A leucine on a loop, next to a run of β-strands, was the landmark of this site on a phage associated protein from Neisseria. The binder was a 117-residue nanobody, numbered sequentially rather than by an antibody scheme.

Target sequence: MIDKQTFLQAFIVHLQVNQIPFKEKSDHIHLSQSNQRFFLEMIAYENGTFETLITDLGNGSFAKREQGEWVDANDLKARLLSYQDILNKAR

Starting nanobody: EVQLVESGGGLVQPGRSLTLSCAASGFTLSEFMAGWYRQAPGKQRELVAAIFDEGTIYADSVKGRFTISRDNAKNSIYLQMNSLRPEDTALYYCAAFGGYLNFKSYWGQGTQVTVSS

In silico complex, binder last:
């Protein structure tokens, strides 16, 4: 039986391998990425929830706000990739 | 009451330096991404520099000349502006937004920087 903590650890390995900065806390991880236009934050909690905020740095407004549940490490990776696509296409 | 208050603007000659300061009250600035924006007459507001836990971001037009910094004990951010040019003339705003779970934005009133002979 695989728990949420094991999935978060696998997600952390993914972040490390891809050199994505993050902070590990007792009950969540918090990662961020930016370019000249967008600032991405994503938080994945041990309880199986997540929050994402993409800020349009040009004017300080929010380009995307999302929250919900994640089921496994692959789900977290897929969500992160979709956000990274937004950052890359808007460059 | 929540406030961001900028100071340090003024009239300077090209090539000179200024330091802008922004003090926050009523909230903890280090919990946000904080930064400096500027708006010249007839132009859209643009990002100058931003600071967050993982690093800093600069507009291409100011890289190498401007430096953003943060002093958490004073609940403040700063913008060191070196080698000022006439095109840096603008109203400079301090802003805090985005940061860790807050989903809020706060803006100062602005401080004028004028670079002219």
């Amino acid at each position: 039986m695989i728990d949420k903590q094991t999935f978060l650890q696998a997600f952390i390995v993914h972040l490390q391998v891809n050199q994505i900065p993050f902070k590990e806390k007792s009950d969540h991880i918090h990662l961020s990425q930016s370019n000249q236009r967008f600032f991405l934050e994503m938080i994945a909690y041990e309880n199986g929830t997540f929050e994402t905020l993409i800020t349009d740095l040009g004017n300080g407004s929010f380009a995307k706000r999302e929250q919900g549940e994640w089921v496994d490490a692959n789900d977290l990776k897929a969500r992160l990739l979709s956000y990274q696509d937004i950052l890359n296409k808007a460059r | 009451e929540v406030q961001l208050v900028e100071s340090g603007g003024g009239l300077v000659q090209p090539g000179r330096s200024l330091t802008l300061s922004c003090a926050a009250s009523g909230f903890t600035l280090s919990e946000f991404m904080a930064g400096w924006y500027r708006q010249a007459p007839g132009k859209q507001r643009e990002l100058v520099a931003a600071i967050f836990d993982e690093g800093t971001i600069y507009a291409d037009s100011v890289k190498g000349r401007f430096t953003i910094s943060r002093d958490n004990a004073k609940n403040s951010i700063y913008l060191q502006m070196n080698s000022l040019r006439p095109e840096d003339t603008a109203l400079y705003y301090c802003a805090a937004f985005g940061g860790y779970l807050n989903f809020k934005s706060y803006w100062g009133q602005g401080t004028q920087v004028t670079v002219s002979s």

All structures and binding changes described here were computed, and none was observed in an experiment. At the start, that leucine, target L57, was surrounded by binder M33, Y37, L47 and F97, while CDR3 extended across the strands. Mutations were always in the binder, and each variant was compared with the parent sequence, meaning the best design up to that point.

The CDR3 variant G99A+K104R was predicted to strengthen binding greatly and became the parent sequence. A99 kept the backbone hydrogen bond to target E41 and added packing against target I43, whereas R104, like the lysine before it, only grazed target F62. A methyl group meeting a hydrophobic side chain offered a plausible explanation, although this variant did not separate the two mutations.

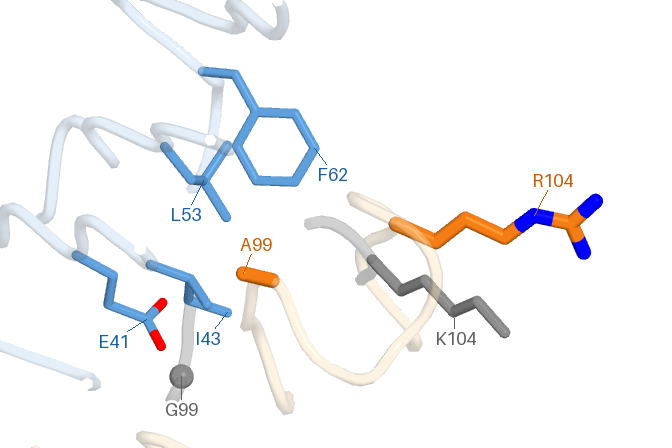
G99A+K104R, with the old binder laid onto the new pose, old side chains in gray, new ones in orange and target E41, I43, L53 and F62 in blue. In every panel, a dashed line is a polar contact in that particular model; the discussion ignores those that don't recur across predictions.

A99G+F103G scored below the parent sequence. G99 had no steady hold on target E41 or I43. The F103 ring had rested on target E51, T52, L53 and R65, where glycine made only glancing contact at most. The binder also shifted, and its Y100 lost a hydrogen bond to target H28.

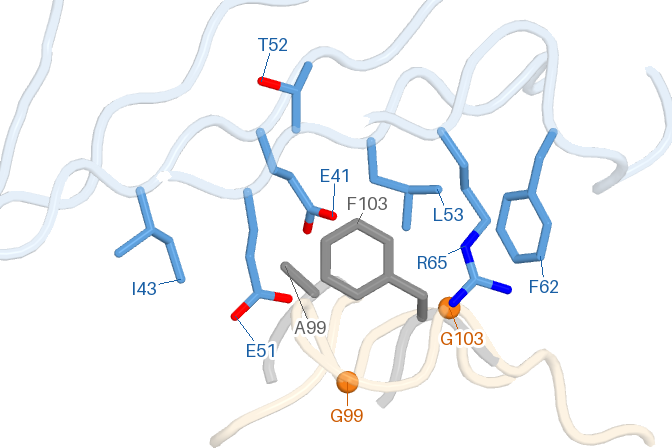
A99G+F103G beside target E41, I43, E51, L53 and R65.

F97P, near the start of CDR3, was predicted to weaken binding. Phenylalanine had covered target T55, G60 and F62, but proline reached only F62. The pose moved, and binder Y37, A99 and Y100 lost hydrogen bonds, suggesting that the smaller, more constrained residue changed how the whole nanobody sat.

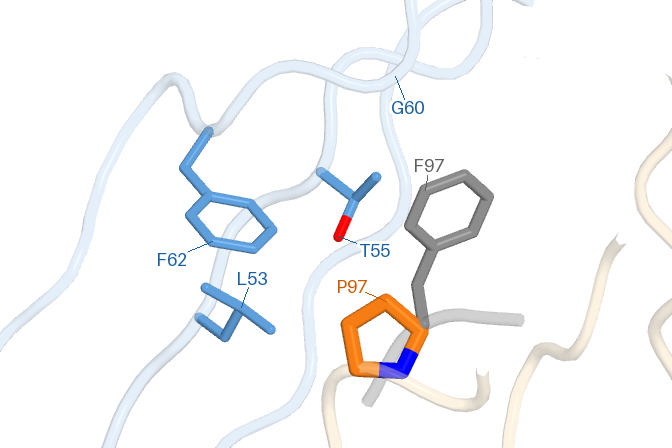
F97P with target L53, T55, G60 and F62.

D53E+F103Q also scored below the parent sequence. In CDR2, the longer acid preserved the salt bridge to target K23. In CDR3, Q103 made no steady contact in place of those of the ring, and A99 lost its bond to target E41, although L101 gained contacts with target E51 and L53. The losses lay mostly in CDR3, but neither mutation was tested alone.

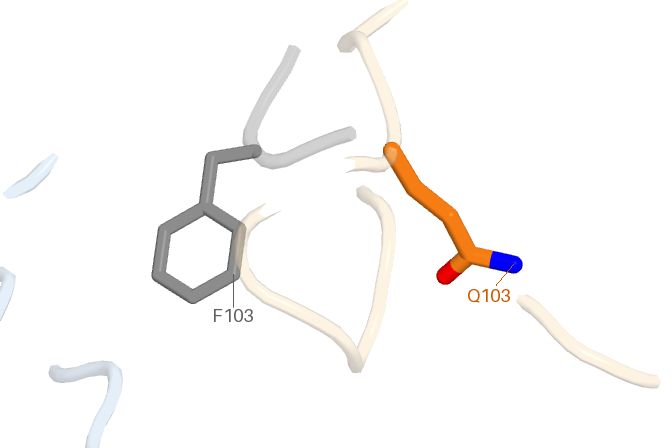
F103Q, with the old binder laid onto the new pose and no target residue near enough to be drawn.

Weaker binding was predicted for A99H+Y100S. H99 lay against target I43 and L53 but lacked the backbone bond to E41. Serine replaced neither the tyrosine's hydrogen bond to target H28 nor its packing on H30 and I43, probably because it was too short to reach them.

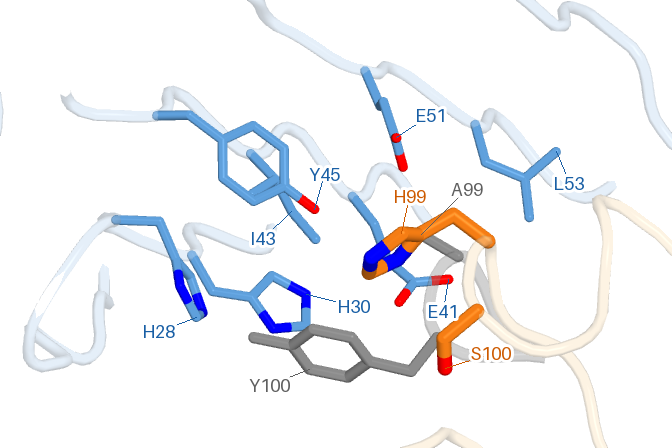
A99H+Y100S near target H28, H30, E41, I43 and L53.

F97M+G98R scored below the parent sequence. The flexible methionine retained target G60 and F62 but gave up T55. R98, also in CDR3, formed no salt bridge with nearby target E41 despite its opposite charge. New contacts appeared elsewhere, but binder Y100 came away from target H28 and H30.

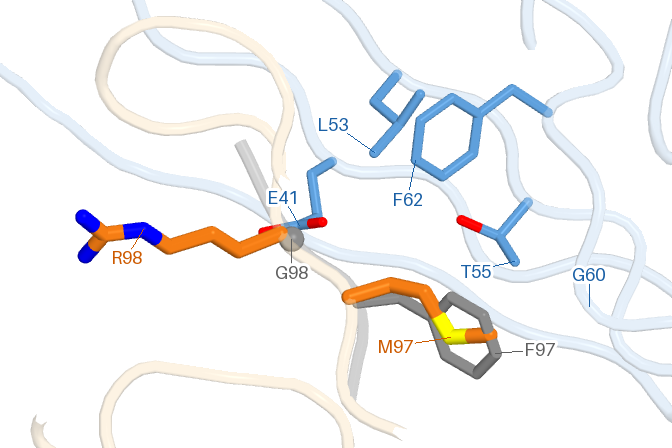
F97M+G98R with target E41, L53, T55, G60 and F62.

F103G alone was predicted to strengthen binding and was carried forward. The ring's packing on target E51, T52, L53 and R65 gave way to a backbone hydrogen bond to R65. Binder L101 gained a backbone bond to target E51, and framework R45 bonded to the backbone of target N59. Glycine may have let the CDR3 main chain settle against these polar residues. Since A99G+F103G had scored below the same parent sequence, that earlier loss could now be traced to removing the alanine.

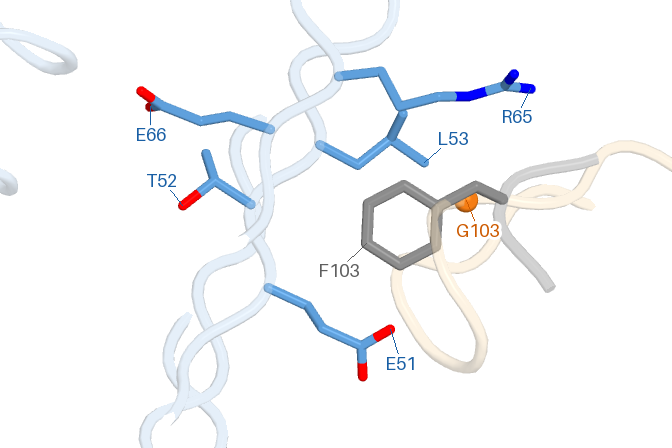
F103G beside target E51, T52, L53, R65 and E66.

F97N+A99H scored far below the new parent sequence. The small, polar N97 only skirted target T55 and G60, which phenylalanine had covered, and H99 lost the alanine's packing on target E41 and I43. Backbone bonds from binder L47 to target G58 and from binder L101 to target E51 also disappeared.

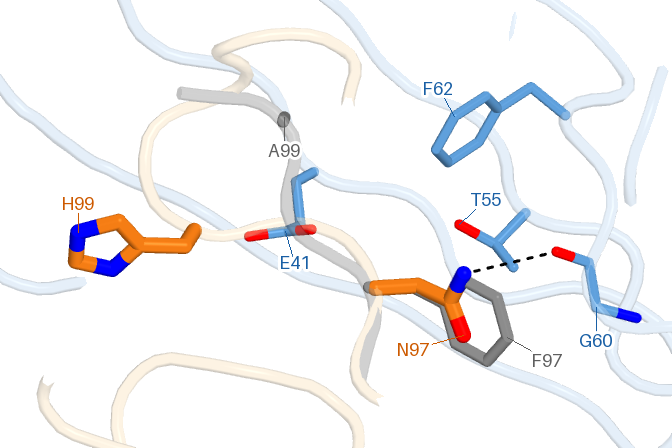
F97N+A99H near target E41, T55, G60 and F62, with the old binder laid onto the new pose.

Y100S+N102L, both in CDR3, was predicted to weaken binding sharply. S100 lost the tyrosine's contacts with target H28 and H30 and scarcely reached I43. L102 kept a backbone bond to target R65, but not the bond to E51 or the packing on R65 and Q67. Either mutation could have contributed.

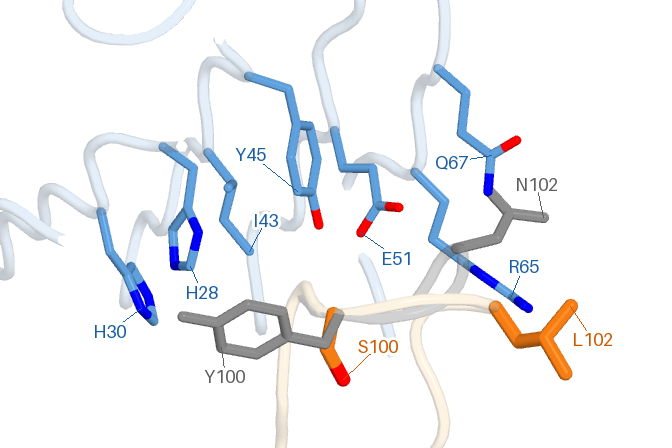
Y100S+N102L with target H28, H30, I43, E51, R65 and Q67.

The single mutation F97L scored far below the parent sequence. Leucine touched target G60 but no longer T55, and further along the loop N102 lost contacts with target E51 and Q67. Hydrophobicity alone seemed insufficient at position 97, where a broad, flat ring may have helped to position CDR3.

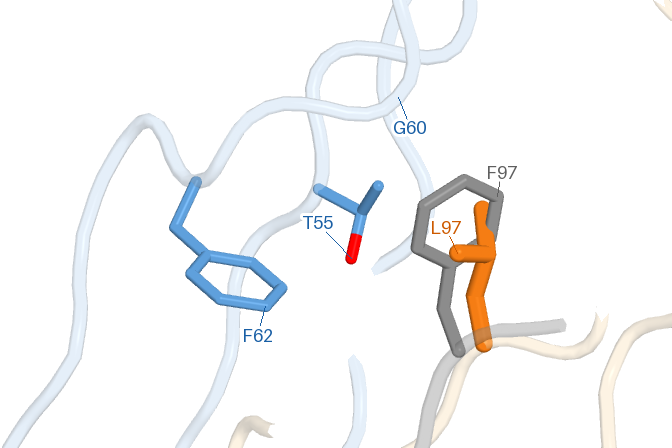
F97L beside target T55, G60 and F62.

Much weaker binding was likewise predicted for F97L+A99G. This time leucine reached both target T55 and G60, so losing T55 was unlikely to be the whole problem with L97. G99 gave up the alanine's packing on target E41 and I43, and binder L101 and N102 lost their backbone bonds to target E51.

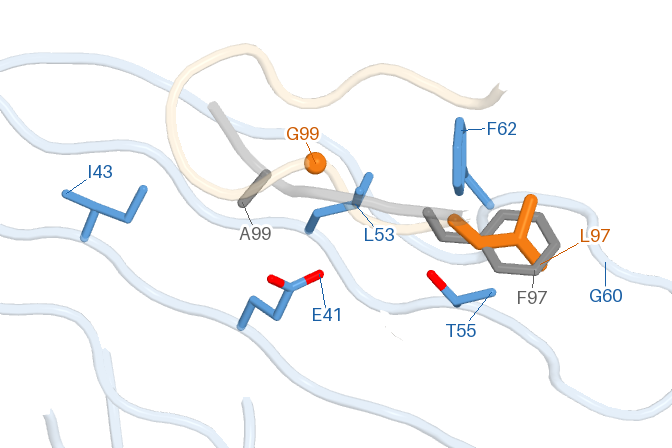
F97L+A99G near target E41, I43, T55 and G60.

G98T scored far above the parent sequence and replaced it. Threonine, like glycine, only brushed target E41 and L53, so the contacts did not explain the gain. One possibility was that a β-branched residue restricted the loop to a shape suited to the site.

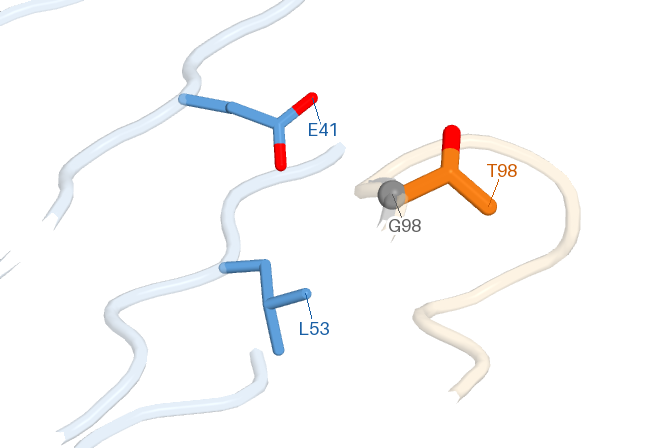
G98T with target E41 and L53.

G103P was predicted to weaken binding greatly. Proline kept the backbone bond to target R65 and added packing on L53, R65 and Q67, but the neighboring binder residue N102 lost its own bond to R65 and its contact with Q67. Backbone freedom at position 103 appeared to matter more than extra packing.

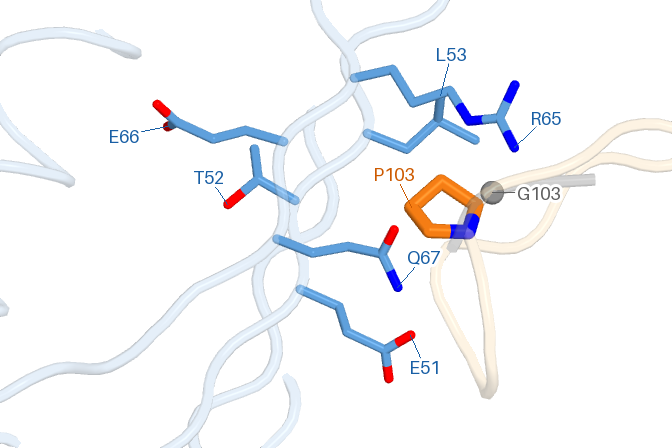
G103P beside target E51, L53, R65 and Q67.

T98P scored far below the parent sequence. Proline packed against target F62, whereas threonine had made little contact with anything on the target. However, binder M33, Y37 and L47 lost contacts with target T55, G60 and G58, respectively. The constraint imposed by proline may have disturbed the fit around that target loop.

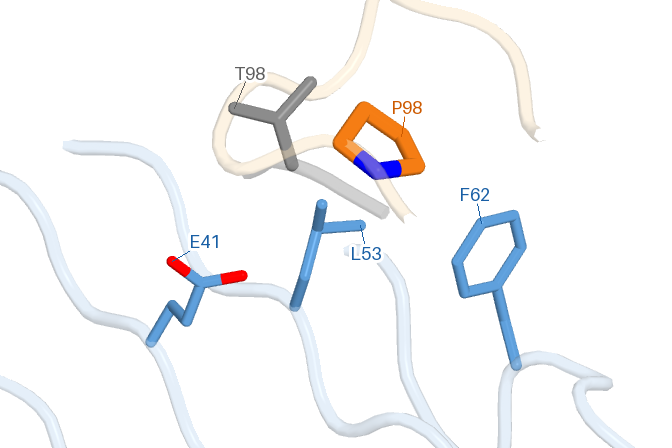
T98P near target E41, L53 and F62.

N102H left predicted binding essentially unchanged and was not kept. Histidine preserved the backbone bonds to target E51 and R65 and the packing on Q67. Its additional hydrogen bond to E51 brought no evident benefit, consistent with a position that worked mainly through its backbone.

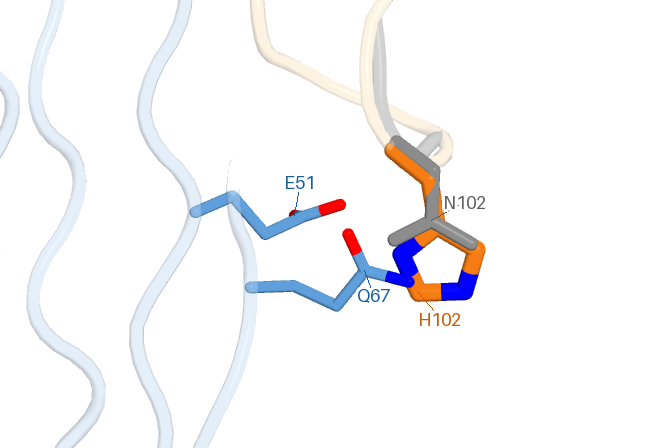
N102H with target E51 and Q67.

R104F scored about level with the parent sequence, which was retained. Arginine had only grazed target L53, F62 and R65, and phenylalanine merely brushed F62. So marginal a position apparently had little preference between a charge and an aromatic ring.

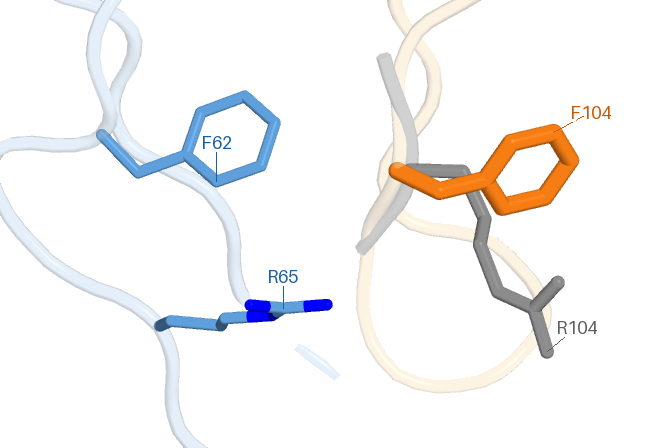
R104F beside target F62 and R65.

D53L+G103R was predicted to weaken binding severely. The nanobody could not be placed reliably on the target, so its new contacts were uncertain. Leucine could not have kept the aspartate's salt bridge to target K23, and arginine put bulk and positive charge where glycine had bonded to target R65. Either change might have been responsible.

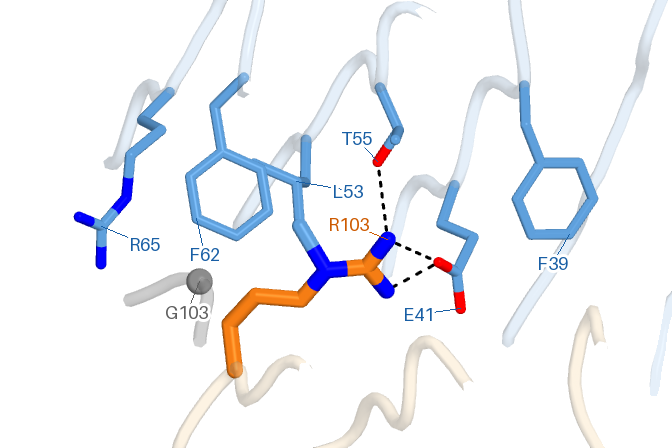
G103R with target F39, E41, L53, T55, F62 and R65.

I57V+N102R made no appreciable difference to predicted binding and was not carried forward. In CDR2, valine kept the isoleucine's contact with target Q36 and also met target L57. R102 preserved the backbone bonds to target E51 and R65 and added one to Q67, again suggesting that this side chain could vary while those bonds survived.

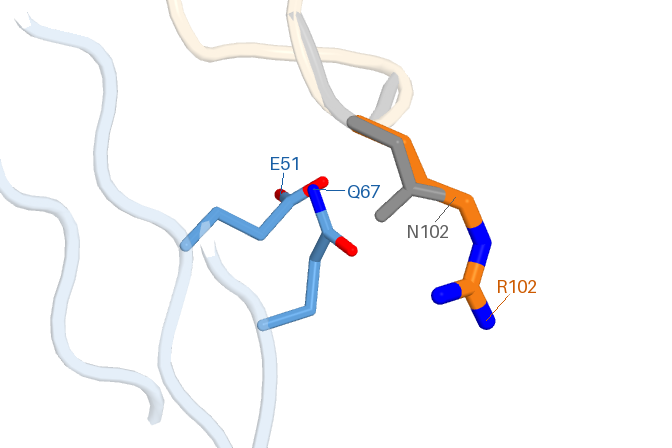
N102R near target E51 and Q67.

The best design overall carried G98T+G99A+F103G+K104R. It scored far above the starting nanobody, and its interface was predicted with confidence.

Final sequence: EVQLVESGGGLVQPGRSLTLSCAASGFTLSEFMAGWYRQAPGKQRELVAAIFDEGTIYADSVKGRFTISRDNAKNSIYLQMNSLRPEDTALYYCAAFTAYLNGRSYWGQGTQVTVSS

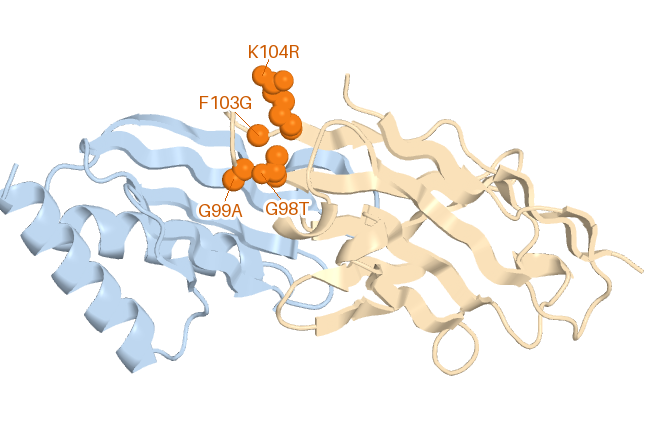
The whole final complex, with the target in pale blue, the binder in pale orange and the side chains that differ from the start as orange spheres.

Taken together, the predictions favored a binder that enclosed the target's L57 loop and laid CDR3 closely along the strands. Binder M33, Y37 and L47 supplied hydrophobic packing around target L57, while Y37, R45 and L47 hydrogen-bonded to that loop's backbone. In CDR2, F52 rested on target F39 and the acidic D53 paired with target K23. None of these binder positions was mutated alone, so their roles were inferred from the modelled structures.

Within CDR3, the predictions favored phenylalanine at 97 over target T55 and G60, threonine at 98, and a small alanine at 99 against target E41 and I43. Tyrosine at 100 reached target H28 and H30, although it was replaced only alongside other mutations. Binder residues 101 to 103 offered their backbone to target E51 and R65, with glycine preferred at 103. Asparagine, histidine or arginine appeared acceptable at 102, as did arginine or phenylalanine at 104. The predictions argued against replacing the ring at 97, placing proline at 97, 98 or 103, and returning to glycine at 99. Less directly, they also disfavored histidine at 99, serine at 100 and large polar side chains at 103.